Fitting a nanobody to the helical face of a transcriptional regulator

A helical surface that exposes aliphatic side chains and a tryptophan among amides and charges poses a problem of mixed chemistry. A binder must cover the nonpolar groups without leaving buried polar atoms unpaired. The target here was a transcriptional regulator, possibly a single domain of it, and the binder was a 122-residue nanobody. All structures and binding effects described here were computed, and none was measured.

Target sequence: MGITKLLEVPMFEKVTKHFKVAALRRRIRKLRIDEAAQIAVVNAQVDVINKAKSAPWYFVEDMIEGNRRLAVIQAALKANLQELDRLTKRQ

Starting nanobody: QVQLVESGGGSVQAGGSLRLSCAASGSISNFILMGWYRQAPGKQRELVAAITILGDTKYADFVKGRFTISRDNAKNTVYLQMNSLKPEDTAVYYCKADSLRVSPSGNQYLYWGQGTQVTVSS

The predicted pose of the binder on its target:
């Protein structure tokens, strides 16, 4: 019973897939943390402007950019979730 | 749900004036950003003017002091006073209202009006 029987092509593919799924799950967890943090940043800026006497246009541009950054995080989440689903789907 | 209702469009001769109004109704008030965009046939929609809830304004370069944006926060209404109109100003004018808030699920509260036609004849 040599090492080569333990590393047959089907076994190697299962091990490789296992590590891919683990990496995806770790990346998704980080992206969800980043998403929550970015939502908090965006909504905190709204709270600041509600207490302010004026809203300089550069501040509004920062708020709009914050929403764009959130969209980037959400697109990455969607892509990684789709790949995870593809790798873990039975059939 | 939020509805934006535009009014004040129409036809005018070059050099004339029009005043556009857009009233926001529904469950959301306190829009941080309100503004006007326009779209002529075959062209992309472009910013005309924007105003914050605190009254700070921004204008597109082509406005050149001819238009004035203002808002009445008690009525959730934004206005565009358009003076010295040119044939190039002919377009559909759209109102936009944005709370700049994001829901816990990540959705924005951003709304567009249906548009009002402005036609400037020479």
């Amino acid at each position: 019973m040599g090492i080569t029987k333990l590393l047959e092509v089907p076994m190697f593919e299962k091990v490789t897939k296992h590590f891919k799924v683990a990496a995806l799950r770790r990346r998704i967890r980080k992206l969800r943390i980043d998403e929550a943090a970015q939502i908090a940043v965006v909504n905190a800026q709204v709270d600041v402007i509600n207490k302010a006497k004026s809203a300089p246009w550069y501040f509004v541009e920062d708020m709009i950019e914050g929403n764009r950054r959130l969209a980037v995080i959400q697109a990455a989440l969607k892509a990684n979730l789709q790949e995870l689903d593809r790798l873990t789907k039975r059939q | 749900q939020v509805q934006l209702v535009e009014s004040g469009g129409g036809s005018v001769q070059a050099g004339g004036s029009l005043r556009l109004s857009c009233a926001a109704s529904g469950s959301i008030s306190n829009f941080i950003l309100m503004g006007w965009y326009r779209q002529a046939p075959g062209k992309q929609r472009e910013l005309v003017a924007a105003i914050t809830i605190l009254g700070d304004t921004k204008y597109a370069d082509f406005v050149k002091g001819r238009f004035t944006i203002s808002r009445d926060n008690a009525k959730n209404t934004v206005y565009l006073q358009m003076n010295s109109l040119k044939p190039e100003d002919t377009a559909v004018y759209y109102c936009k209202a944005d709370s700049l808030r994001v829901s816990p699920s990540g959705n924005q509260y951003l709304y567009w009006g249906q548009g009002t036609q402005v036609t400037v004849s020479s």

Residues are numbered sequentially along each chain, not by an antibody scheme. Substitutions always refer to the nanobody, and each variant was made from and compared with the incumbent, the best design so far. Initially, CDR1 lay against target V46, I49 and W57, CDR2 covered target W57 and the loop before it, and CDR3 reached along the helices.

The first variant, G106->S/Q108->E, changed CDR3 residues that grazed the target, G106 at I39 and Q74, and Q108 at N67. It outperformed the start in silico by a wide margin and became the incumbent. Neither new residue made a steady contact, but the pose shifted. Binder I32, L54 and D98 gained target M63, I49 and I64, respectively, while losses included binder R101's salt bridge to target D47. The benefit may have come indirectly, through loop shape.

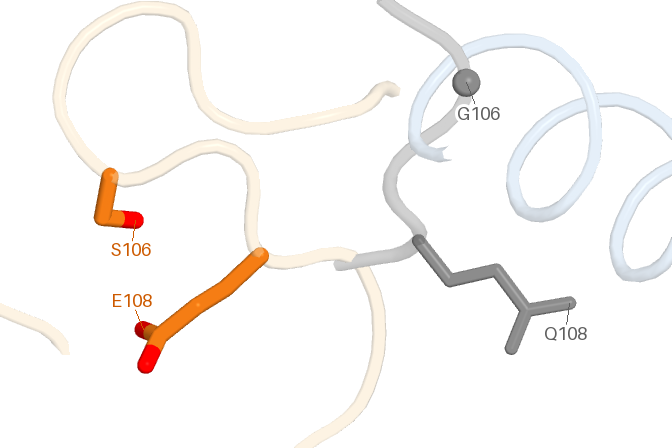
G106->S/Q108->E with the old binder laid onto the new pose, in the close-up colours of gray for old side chains, orange for new and blue for target residues, none of which is near enough to draw here. Here and below, any dashes link polar atoms that lie close in one sampled model; the text follows the consensus of the predictions, so the two can differ.

D56->S/D98->S/N107->D altered residues that hydrogen-bonded to the backbone of target A55, rested on target I64 and hydrogen-bonded to the backbone of target A71, respectively. The variant underperformed badly, and no reliable pose emerged. Shortening both aspartates while placing a new charge beside a helix may have removed too much support.

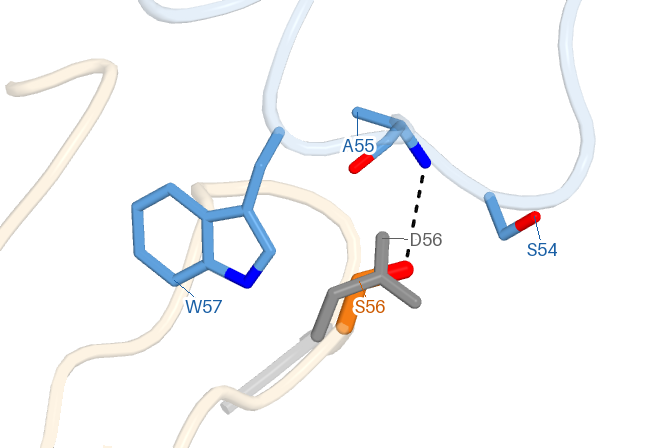
D56->S near target S54, A55 and W57.

In I32->L/T52->N/S99->P, the old CDR1 isoleucine touched target I49, M63 and I64, the CDR2 threonine touched target W57 and V60, and the CDR3 serine's backbone bonded to target N67. This combination outperformed the incumbent and replaced it. L32 kept M63 and I64, while N52 and P99 preserved their predecessors' contacts. Binder D56 gave up its bond to target A55 and settled against W57. Proline may have stiffened CDR3 in a useful shape, although no substitution was tested alone.

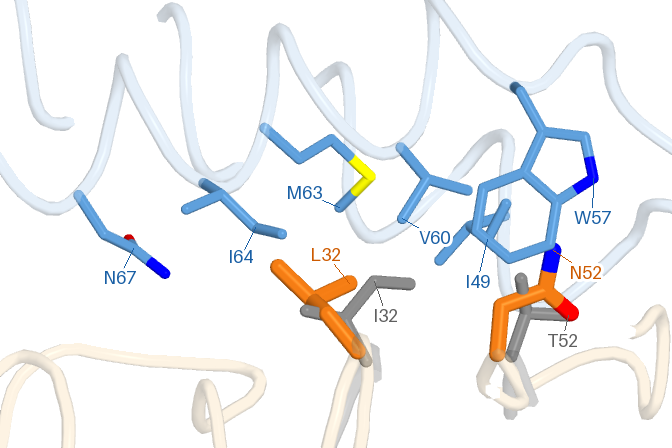
I32->L/T52->N with target I49, W57, V60, M63, I64 and N67.

R101->M/Y109->Q replaced an arginine that hydrogen-bonded to target N43 and lay on V46, and a tyrosine that covered target N67, R68 and A71. In silico, it fell far below the incumbent. M101 retained V46 but lost the hydrogen bond, and Q109 no longer reached N67. Methionine can mimic arginine's nonpolar stem but not its polar tip, and glutamine lacks a broad ring, so either loss could have mattered.

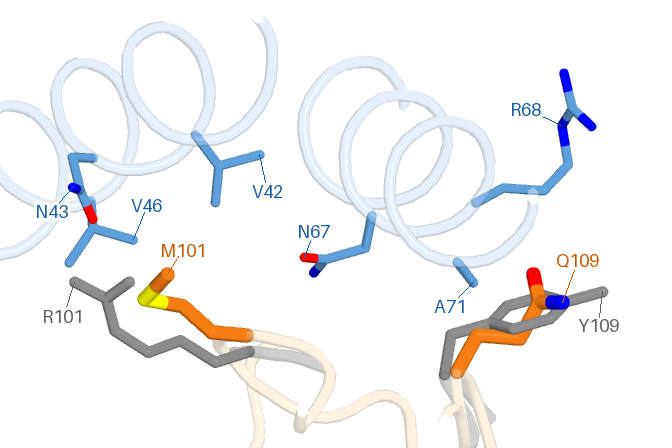
R101->M/Y109->Q with target V42, N43, V46, N67, R68 and A71.

D98->N/S105->E changed the aspartate on target I64 and a serine with no steady partner. Performance was about level, and the incumbent stayed. N98 still touched I64 and E105 remained free, suggesting that position 98 did not need its charge. Binder N107 traded target A71 for Q74 at no evident net cost.

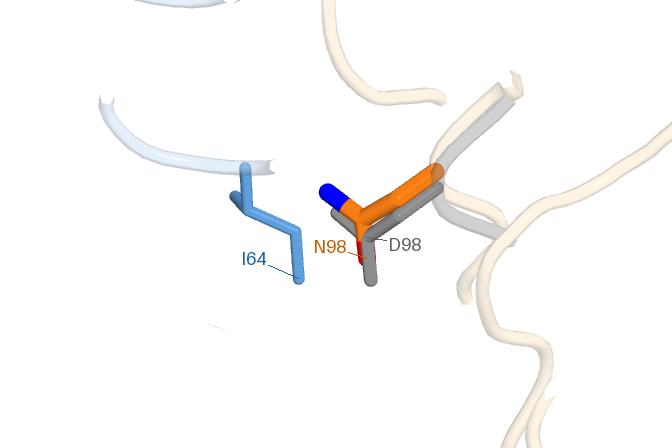
D98->N beside target I64.

N30->S/S105->E involved CDR1 and CDR3 residues that had no lasting contact with the target. The variant matched the incumbent without displacing it. The new side chains also stayed clear, as expected if these positions mostly faced solvent.

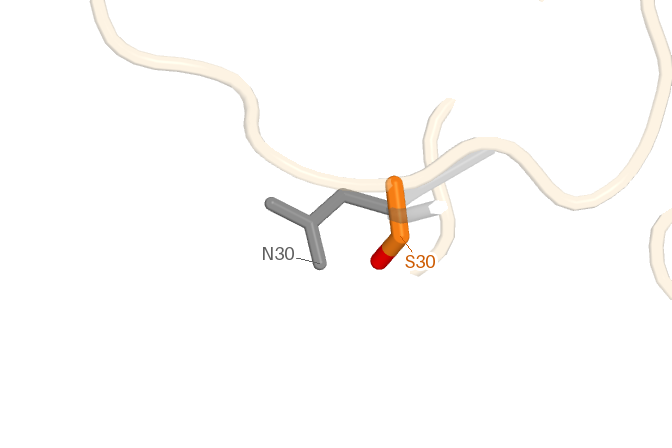
N30->S, with no target residue near enough to draw.

D98->N/S103->P/L110->Y revisited the contact with target I64 and changed two uninvolved CDR3 residues. It made no appreciable difference and was not retained. N98 kept I64, Y110 found no partner, and the backbones of P103 and binder S106 bonded to target Q74. Binder L32 lost target I64 and binder N107 lost A71, so gains and losses may have cancelled.

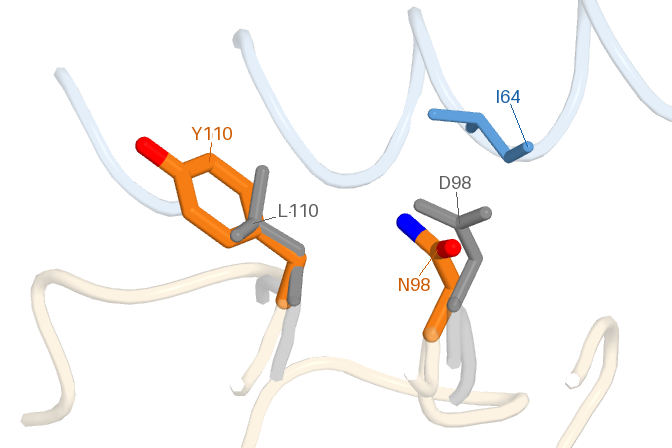
D98->N/L110->Y with target I64.

L32->M/L100->T replaced the leucine on target M63 and I64 and the CDR3 leucine that touched target V46 and bonded through its backbone to N67. It underperformed severely, with no dependable placement on the target. Threonine offers less nonpolar surface and methionine is more flexible, so both could have loosened the hydrophobic packing.

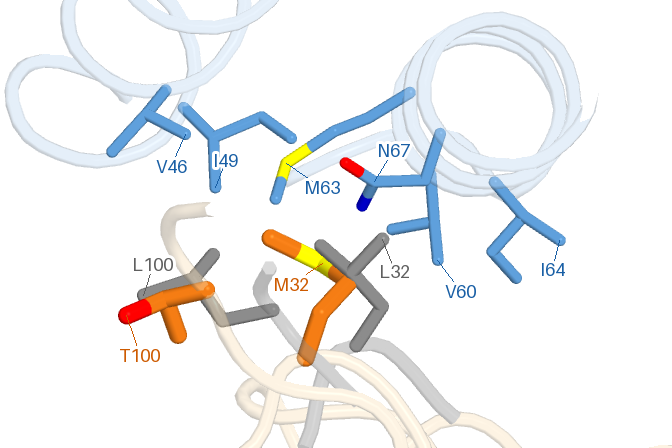
L32->M/L100->T with target V46, I49, V60, M63, I64 and N67.

None of the residues changed in F31->Y/S103->P/S105->E had a steady hold on the target. The variant underperformed the incumbent. Its new residues made no contacts either, and although binder N107 lost target A71, that loss had been tolerated before. The contacts did not explain the decline.

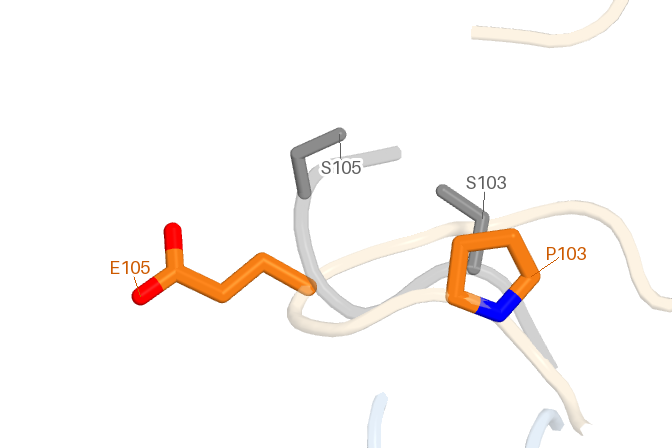
S103->P/S105->E, with no target residue close enough to show.

I53->Y/T57->M/D98->L altered a CDR2 isoleucine on target I49, a threonine that brushed target W57, and the aspartate on target I64. The result was far poorer in silico, and the pose could not be established. The larger side chains may have crowded the interface, or leucine may have disturbed a site suited to a small polar residue.

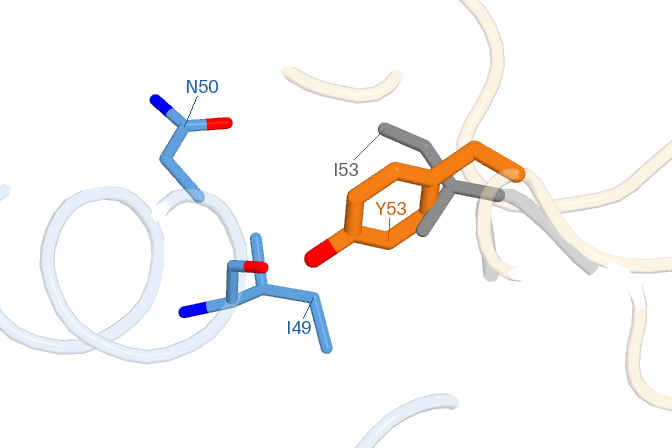
I53->Y near target I49 and N50, with the variant laid onto the earlier design's pose.

L54->K/L100->N/Y109->H replaced the leucine nestled against target I49, A52, S54 and A55, along with the residues covering target V46 and the N67 region. This variant greatly underperformed and yielded no trustworthy complex. Each replacement was more polar, which probably made burial against these surfaces less favorable.

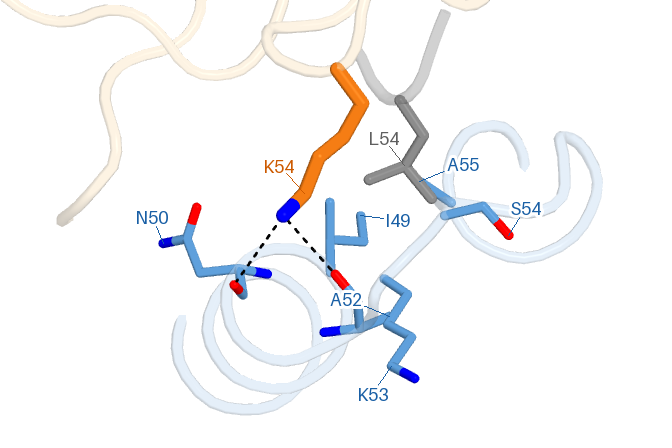
L54->K with target I49, N50, A52, K53, S54 and A55.

K58->I/L100->H/R101->L removed a lysine that lay on target W57 and formed a salt bridge with E61, together with the CDR3 pair at target V46, N43 and N67. It trailed the incumbent by a large margin, without a credible pose. Isoleucine and leucine could not supply the lysine's and arginine's polar bonds, a plausible cost alongside the histidine introduced near V46.

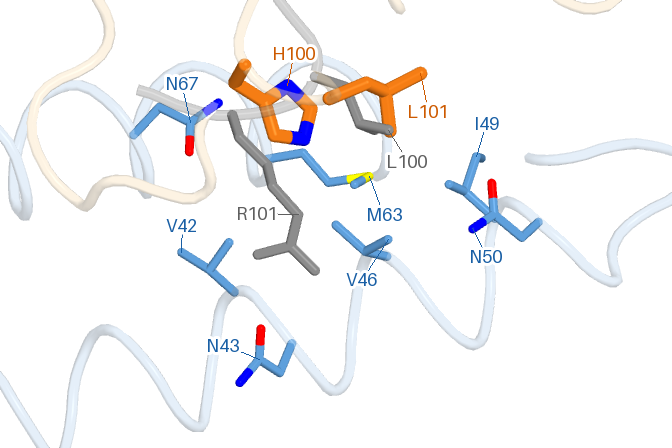
R101->L/L100->H near target V42, N43, V46, I49, N50, M63 and N67, with the variant laid onto the earlier design's pose.

L100->Y/R101->M changed only the neighbors that shared target V46 and bonded to target N67 and N43. Underperformance was again large, and the binding mode was unresolved. Because an earlier M101 variant had kept a pose, tyrosine's bulk was a reasonable suspect for the loss of one here.

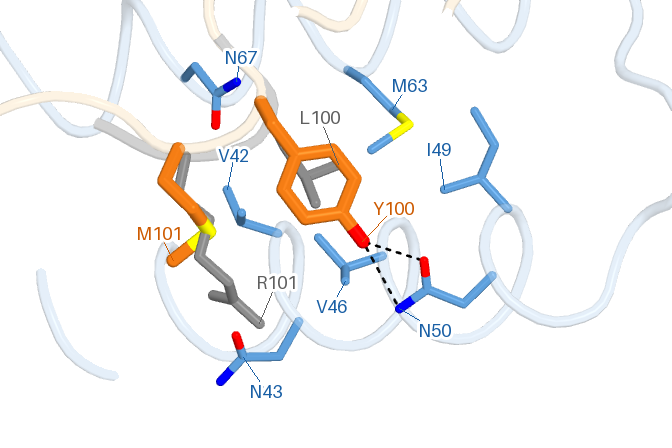
L100->Y/R101->M with target V42, N43, V46, I49, N50, M63 and N67.

I51->L/L100->I exchanged isomers at a CDR2 position that skimmed target W57 and at the CDR3 contact with target V46 and N67. It underperformed in silico. Both new residues kept those contacts, while binder N107 lost target A71. Side-chain branching may have affected the fit, but the contacts gave no clear cause.

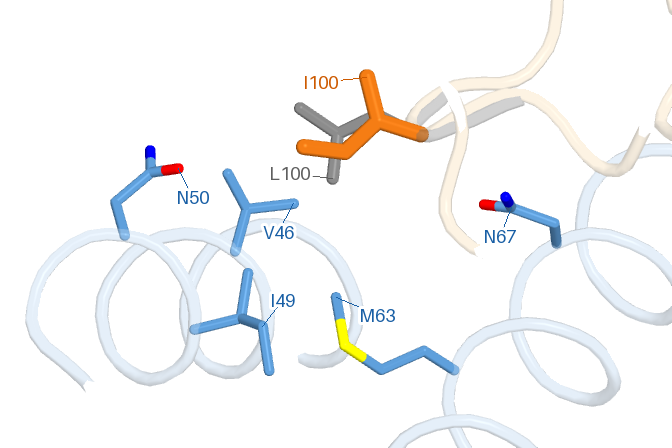
L100->I with target V46, I49, N50, M63 and N67.

L54->F/Y109->N altered the leucine against target I49 and the adjoining loop, and the tyrosine over target N67, R68 and A71. The incumbent outperformed this variant. F54 added target K53, but N109 lost steady contact altogether, and binder N52 and N107 lost target V60 and A71. Any benefit from the ring at 54 apparently failed to offset these losses.

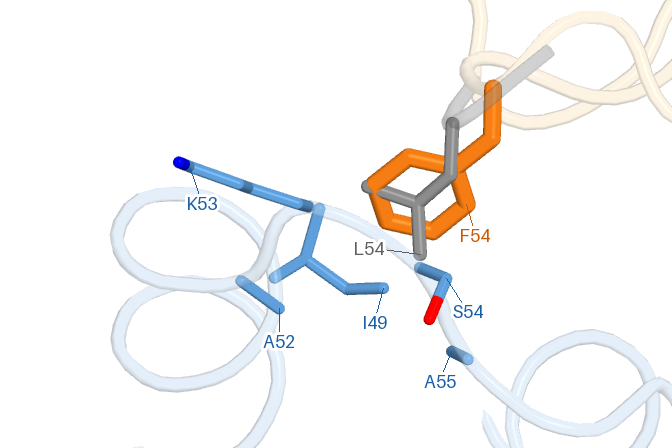
L54->F with target I49, A52, K53, S54 and A55.

L54->I/N107->F/Y109->I changed the same leucine and tyrosine, plus the asparagine bonded to the backbone of target A71. It underperformed heavily. I54 added target K53, F107 moved to target Q74 and K78, and I109 lost target N67. As with the other replacements at 109, a smaller side chain may have covered the helix less well, though the accompanying substitutions could share the blame.

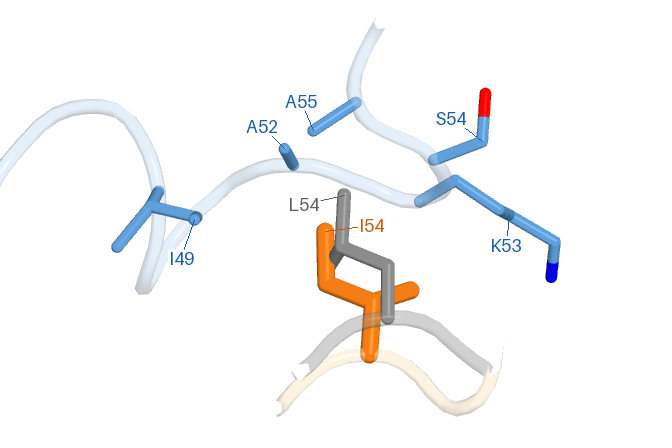
L54->I with target I49, A52, K53, S54 and A55.

N52->V/D56->T replaced two CDR2 residues on target W57, the first of which also touched V60. Computed performance dropped sharply. V52 retained both partners, whereas T56 had no steady contact. Lost coverage of the tryptophan, or lost polar support for the CDR2 turn, could have been responsible.

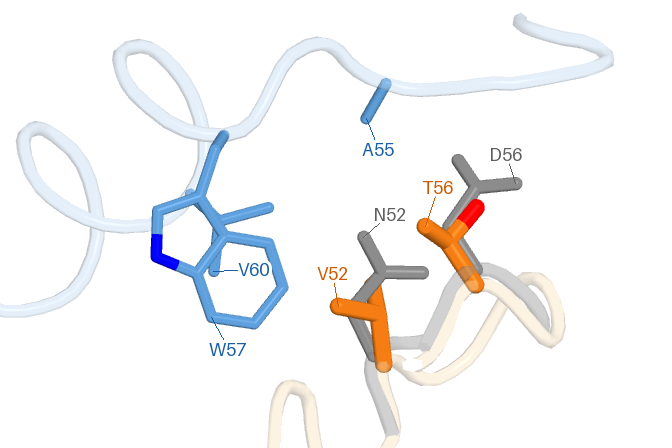
N52->V/D56->T with target A55, W57 and V60.

F31->Y/N52->L paired a noncontacting CDR1 position with the asparagine on target W57 and V60. The variant substantially underperformed and had no convincing pose. Together with the valine variant, this suggested a preference for a polar residue at 52, although Y31 had also appeared in a poorer design.

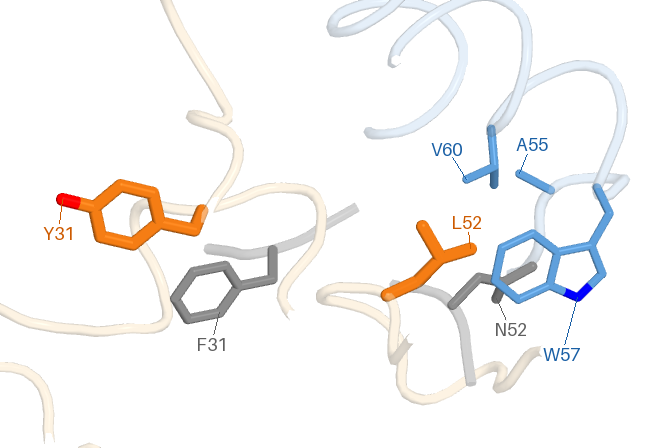
N52->L/F31->Y with target A55, W57 and V60.

The best design overall was therefore the third variant, which carried I32->L/T52->N/S99->P/G106->S/Q108->E. It far outperformed the start in silico, and its interface was predicted with confidence.

Final nanobody: QVQLVESGGGSVQAGGSLRLSCAASGSISNFLLMGWYRQAPGKQRELVAAINILGDTKYADFVKGRFTISRDNAKNTVYLQMNSLKPEDTAVYYCKADPLRVSPSSNEYLYWGQGTQVTVSS

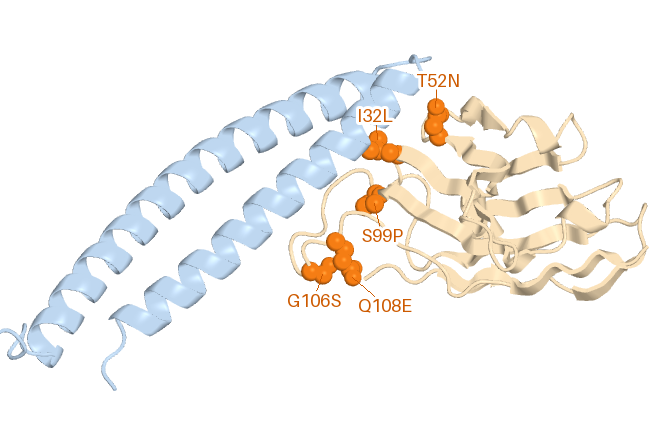
The final complex, with the target pale blue, the binder pale orange and side chains that differ from the start as orange spheres.

For this target, the predictions favor aliphatic side chains over the nonpolar helical surface: binder L32 and L33 around target M63, I64 and W57, binder I53 and L54 at target I49, and binder L100 and V102 from target V46 to A71. They favor small polar residues at binder 52 and 56 beside target W57, and aspartate or asparagine at 98. Binder K58 and R101 suit the edges, where their stems can pack while their tips reach target E61 and N43. Binder P99 and L100 offer backbone bonds to target N67, and Y109 supplies a broad ring over that helix.

Binder positions 30 and 105 appear tolerant. The predictions disfavor replacing L100, even with its isomer, shrinking Y109, removing the polar tip of R101 or making position 52 aliphatic. Because substitutions were always made in groups, these individual preferences remain inferences.